Substitutions in a minibinder against a DjlA N-terminal domain-containing protein

The target, a co-chaperone DjlA N-terminal domain-containing protein from Zetaproteobacteria, was represented by this sequence: MFSKLKSLFNEKEEQKPEDKTHNISLAVTAVMIEIMNADDELDNNEHNAIFTAIEKRFDLSHEEVDALIVEAKTAQDKAMDLHQFTSLIIEHFSTEERIDILKELWLVAMADGKVDSYEEHMIRKLAKLIGVYHGEFIQAKIDARESSNLI

The starting design was a 64-residue minibinder: SIRRIIKILKMAIILTQAMILAYKAMAESTSSPEARRYYERQAEFYEQLLAELQDLLRAAEKMQ

Here is the predicted structure of the unmutated complex.
């Protein structure tokens, strides 16, 4: 089944803008790699669960998932064109709206009562991605903490 | 840990929702039919990504 679908939607021989299934699988894999990199405490069962989720979601063999992971890592090094993402966000969202997005990210981090250094580092990277810096970053953290009743 | 996986998935979902809103707004504001089609296709892509991330979040929350 996968081989027949792959030949019908062959990314090498078909239109590049219509390669949505492959691009979606890359985006999901890129997110999962971020999770694996952010959490040094993942055990083999958690790593295998991530691998299996990709296999099941996209009906891929182990070999195809391994290739997808390599492609996603290469794409992360080259194709997280932060200028395109940030430009879109700044063009659409006001400064206040971008601060509200950052507050939501902080609230997610604070949900279990603890924010560790990896989570703070991740949110700092995401703040840059949405064009929020300096005092706005700090104020969003304070506002989120007050909303969650954390000290 | 599973709790950190859940947090990162929720953060990815928030950003994906922002992208959908941005592309939909760009599609509504442009006068170019070609640009509108491009923005609409991008919004559809991120909507499909959102569905995939939400499925992964549900699976992760069941493991908690």

The site lay mostly on target helices. Binder helix 1 began beside the acidic target residues D39, D112, D116 and E119, crossed a nonpolar surface including I35, L105 and V108, and ended near target L88, H92 and F93. Binder helix 2 covered target I24, A27, V28 and V31, with salt bridges to K20 and R57. All structures and binding outcomes described here were computed, and none was measured. Each trial was built on, and compared with, the best variant up to that point, called the working design.

Trial 1 combined S1N, at the binder's N-terminus, with E52Y in helix 2. The S1 backbone had hydrogen-bonded to target D39, while E52 had touched target V28 and formed a salt bridge with R57. With both substitutions, the binder was predicted to hold the target about as firmly, and neither was kept. The backbone bond moved to target E46, and the tyrosine lay against target I24, V28, R57 and F58. Wider packing may have offset the lost charge pair.

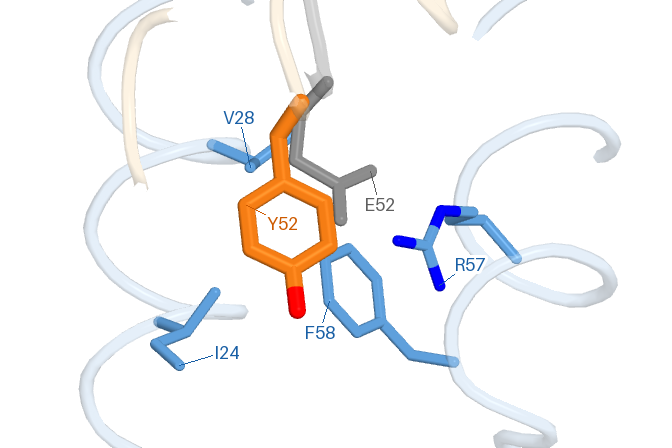
Binder substitution E52Y, with the old side chain in gray, the new one in orange, and target I24, V28, R57 and F58 in blue. In every panel, a dashed line is a polar contact in that particular model; the text follows the consensus of the predictions, so the two can differ.

Trial 2 made A18L in helix 1, where the alanine had rested against target F93. The prediction was a loss in affinity, so alanine stayed. The variant could not be placed reliably on the target, leaving its contacts unknown. One possibility was that the space beside target F93 was too shallow for leucine.

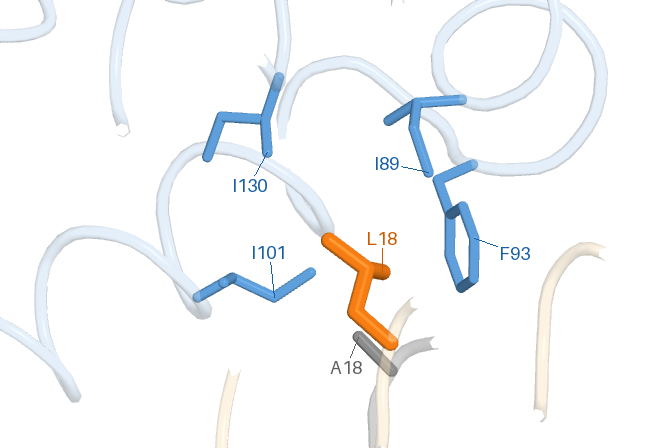
Binder substitution A18L beside target I89, F93, I101 and I130.

Trial 3 tested I14R, at a helix 1 residue that had contacted target E104 and L105. Introducing it decreased the predicted affinity, and it was dropped. No dependable bound arrangement emerged. A charged group may have been a poor replacement for nonpolar packing here, even with a target glutamate nearby.

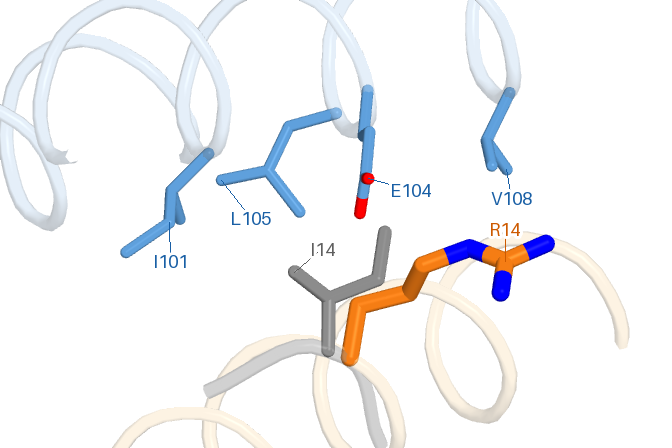
Binder substitution I14R with target I101, E104, L105 and V108.

Trial 4 paired I8R in helix 1 with E52A in helix 2. Binder I8 had touched target I35, and binder E52 had engaged target V28 and R57. With this pair, the binder was predicted to hold the target far more firmly, and it became the working design. The arginine lay along target I35, A38 and Y118, hydrogen-bonded to the backbones of I35 and A38, and formed salt bridges with D116 and E119. The alanine made little contact. Elsewhere, binder S1 and R4 gained bonds to target E41, while binder R4 and M11 lost some packing. Arginine plausibly suited a spot where nonpolar surface met acidic residues, but neither substitution was tested alone, so the credit belonged to the pair.

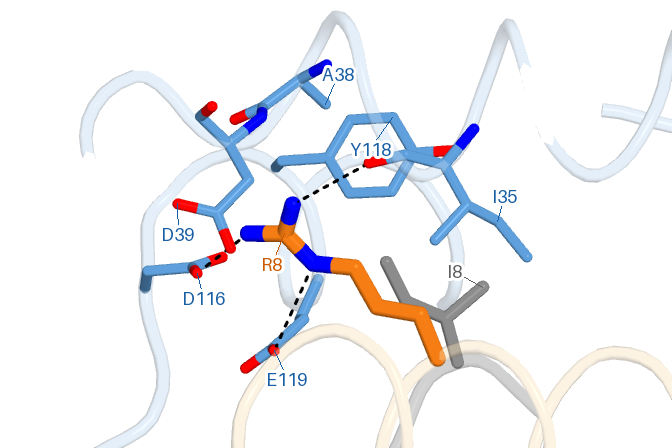
Binder substitution I8R among target I35, A38, D39, D116, Y118 and E119.

Trial 5 made I2L at the start of helix 1, where isoleucine had touched target I50 and bonded through its backbone to target E46. The calculation suggested no real difference in affinity, and isoleucine stayed. Leucine only grazed target E46, and binder S1 lost its bond to target E41, implying that these terminal contacts contributed little.

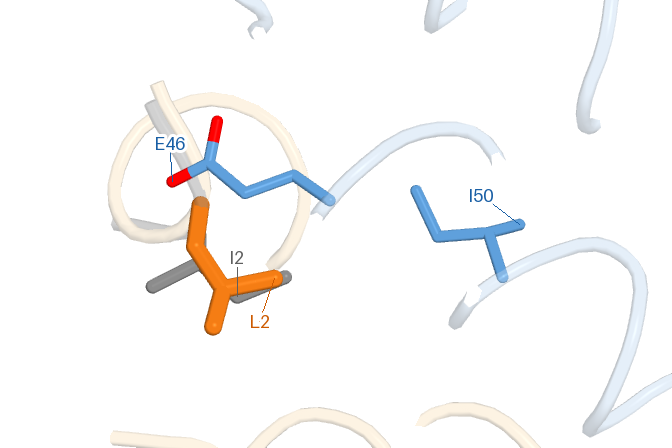
Binder substitution I2L near target E46 and I50.

Trial 6 tested A25R, late in helix 1, where alanine had rested on target H92. Introducing it increased the predicted affinity, and it was carried forward. Arginine kept the contact with target H92, hydrogen-bonded to its backbone and reached target E97 to form a salt bridge. Binder Y23 also gained a hydrogen bond to target Q84, although a few contacts were lost elsewhere. The likely advantage was a long, basic side chain that reached polar partners unavailable to alanine.

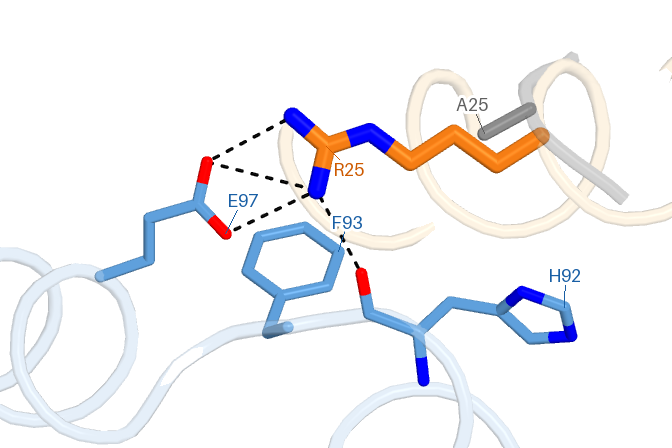
Binder substitution A25R with target H92, F93 and E97.

Trial 7 made L49F in helix 2, where leucine had covered target A27 and V28. With L49F, the modelled binder held the target about as firmly, and the substitution was not kept. The ring extended to target V31, but binder L53 lost its contact with that residue. The extra bulk seemed mainly to redistribute packing.

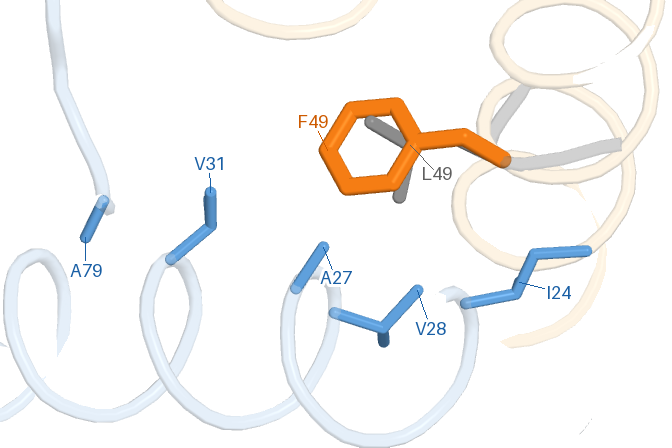
Binder substitution L49F beside target I24, A27, V28 and V31.

Trial 8 shortened a helix 1 side chain through I5V. Isoleucine had sat among target I35, M36, L42 and I50. No real difference in affinity was predicted, and isoleucine remained. Valine retained only the contacts with target I35 and I50, suggesting that this nonpolar patch did not have to be fully covered.

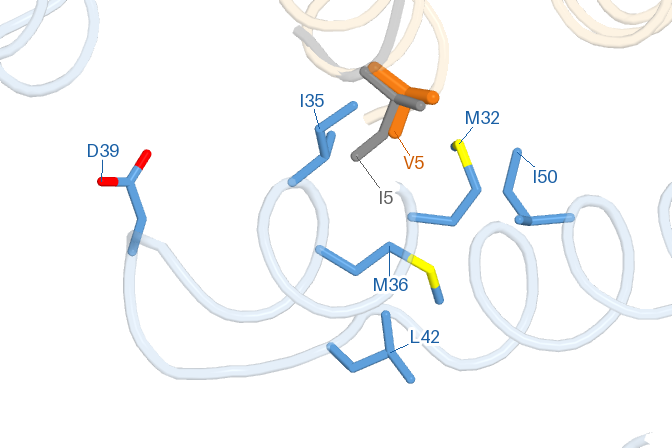
Binder substitution I5V among target I35, M36, L42 and I50.

Trial 9 tested R3H in helix 1, where arginine had leaned against target D112. Introducing it left the computed affinity essentially unchanged, and it was set aside. Histidine made no consistent target contact. The arginine had formed no salt bridge with the aspartate, which may explain why it was dispensable.

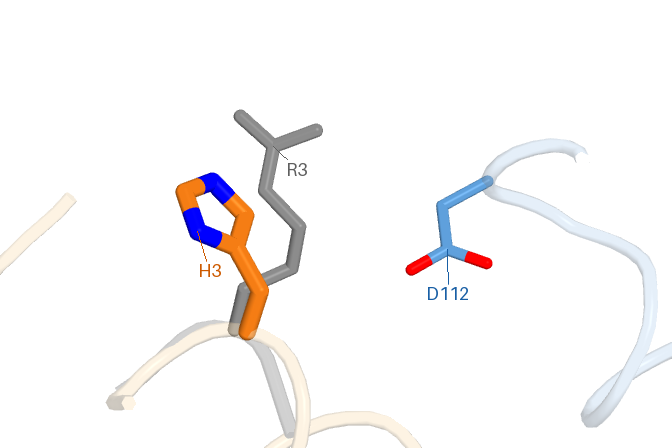
Binder substitution R3H near target D112.

Trial 10 made M26A near the end of helix 1, where methionine had contacted target L88 and H92. With M26A, the binder was predicted to hold the target more firmly, and the substitution joined the working design. Alanine touched only target H92. Binder Y38 gained a hydrogen bond to target Q84, and binder L15 lost contact with target F85. Removing a flexible side chain may have let the helices settle differently, but the contacts did not clearly explain the gain.

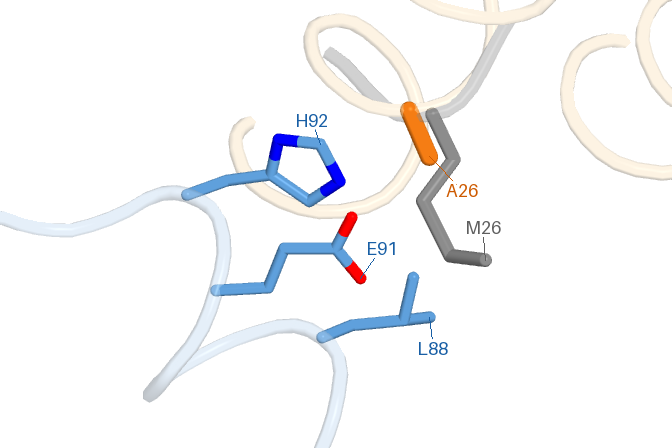
Binder substitution M26A with target L88, E91 and H92.

Trial 11 tested R25G, replacing the helix 1 arginine that had bonded to the backbone of target H92 and paired with target E97. The expected result was a loss in affinity, and arginine was retained. Glycine scarcely reached target H92 and made neither bond. As with alanine earlier, the missing polar contacts were the likely cause, and glycine may also have destabilized the helix.

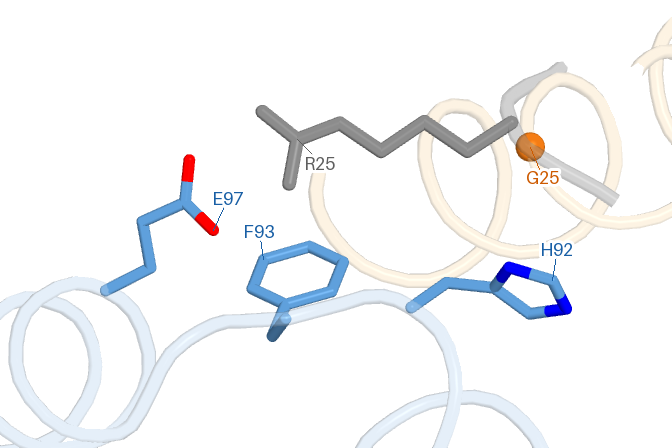
Binder substitution R25G with target H92, F93 and E97.

Trial 12 combined E34K and Q48E in helix 2. Binder E34 had made no lasting target contact, and Q48 had touched target I24. Introducing both left the predicted affinity about the same, and neither was adopted. The lysine likewise found no stable partner, while the new glutamate stayed against target I24 and added a salt bridge to target K20.

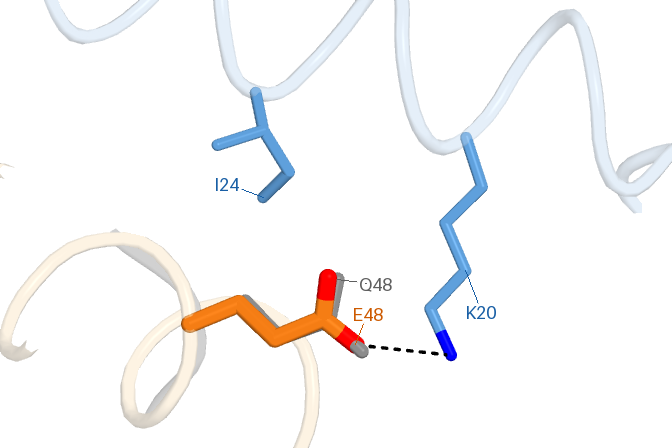
Binder substitution Q48E beside target K20 and I24.

Trial 13 tested Q48E alone, again replacing the glutamine next to target I24. With this substitution, the binder was predicted to hold the target about as firmly, so glutamine stayed. The salt bridge to target K20 formed again, making it unlikely that E34K had masked a benefit. The new attraction may only have repaid the cost of drawing the charged groups away from water.

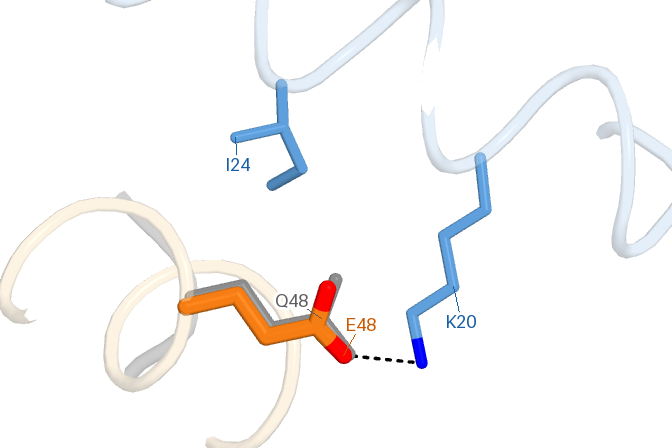
The single binder substitution Q48E with target K20 and I24.

Trial 14 paired K10L with A26Q in helix 1, where the old residues had touched target V108 and H92, respectively. The prediction showed no real difference in affinity, and the pair was not kept. Leucine preserved the contact with target V108. Glutamine touched target L88 and hydrogen-bonded to H92, while binder Y38 lost its bond to target Q84. These effects may have cancelled, and the result cautioned against attributing the earlier M26A gain to size alone.

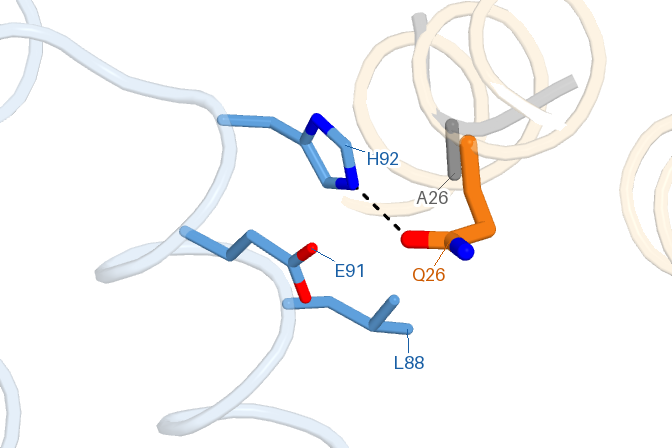
Binder substitution A26Q with target L88, E91 and H92.

Trial 15 made Y46R and A51Y in helix 2, at residues that had only brushed target K6 and R57, respectively. Introducing them left the modelled affinity about unchanged, and both were dropped. The arginine hydrogen-bonded to the backbone of target N10, and the new tyrosine still hardly met target R57. Both positions appeared peripheral to the interface.

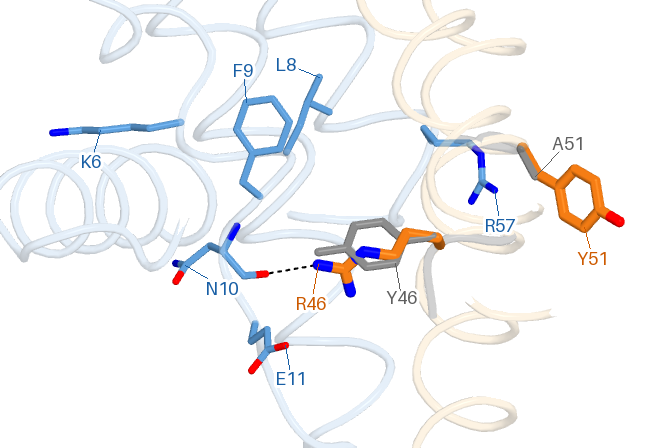
Binder substitutions Y46R and A51Y with target K6, F9, N10 and R57.

Trial 16 combined I2M in helix 1 with F45Q in helix 2. Binder I2 by then only skimmed target L42, E46 and I50, whereas binder F45 lay against target F9, N23 and I24. With both, the binder was expected to hold the target about as firmly, and neither was kept. Methionine contacted target E46 and bonded to it through the backbone, while glutamine gave up most of the ring's packing. Either the effects balanced or neither mattered much.

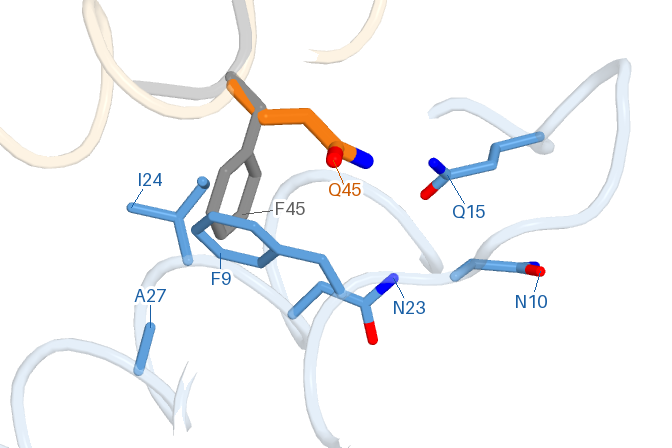
Binder substitution F45Q near target F9, Q15, N23 and I24.

Trial 17 tested A12Y in helix 1, where alanine had made only marginal contact with target M1, F2 and V31. The computed affinity showed no real difference, and alanine stayed. Tyrosine reached target V31, I35 and M122, while binder R8 lost its packing against target A38. There appeared to be room for a ring, but no net benefit from filling it.

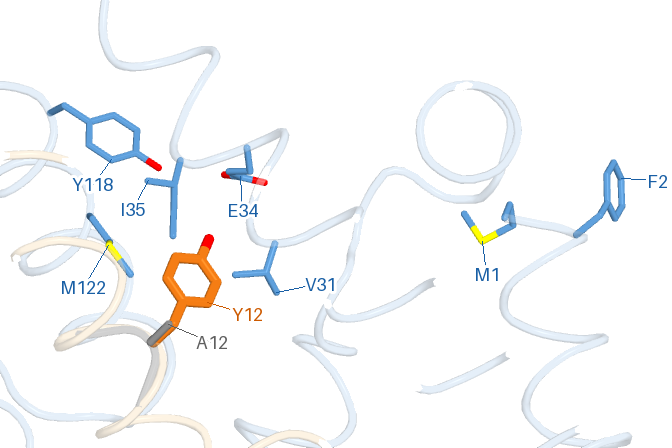
Binder substitution A12Y among target M1, F2, V31, I35 and M122.

The best design overall carried I8R, A25R, M26A and E52A, and ranked far above the start in predicted binding, with a confidently modelled interface. Its sequence was: SIRRIIKRLKMAIILTQAMILAYKRAAESTSSPEARRYYERQAEFYEQLLAALQDLLRAAEKMQ

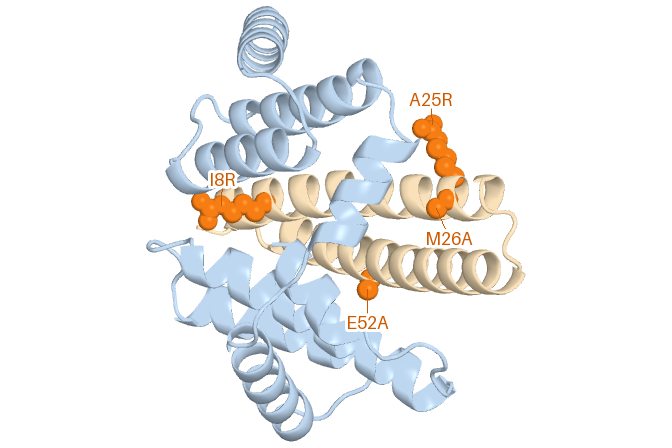
The final complex, with the target in pale blue, the binder in pale orange, and the side chains that differed from the start as orange spheres.

Overall, the predictions favored a nonpolar face on helix 1 with long, basic residues at both ends. At one end, binder R4, K7 and R8 met target D39, D40, E41, D112, D116 and E119, although R8 was only assessed together with A52. At the other, binder R25 engaged target H92 and E97 and outperformed alanine and glycine, while alanine was preferred to methionine at position 26. Binder I5, L9, M11, I14, L15, A18 and M19 supplied nonpolar packing, supported by L49, L53 and L56 in helix 2, though several of these were never varied.

The predictions disfavored arginine at binder position 14, leucine at 18 and glycine at 25, and gave no reward for larger rings at 12 or 49 or an added salt bridge at 48. They favored keeping position 14 hydrophobic and 18 small, and placing arginine where it could both lie along the target and reach an acidic side chain and the backbone.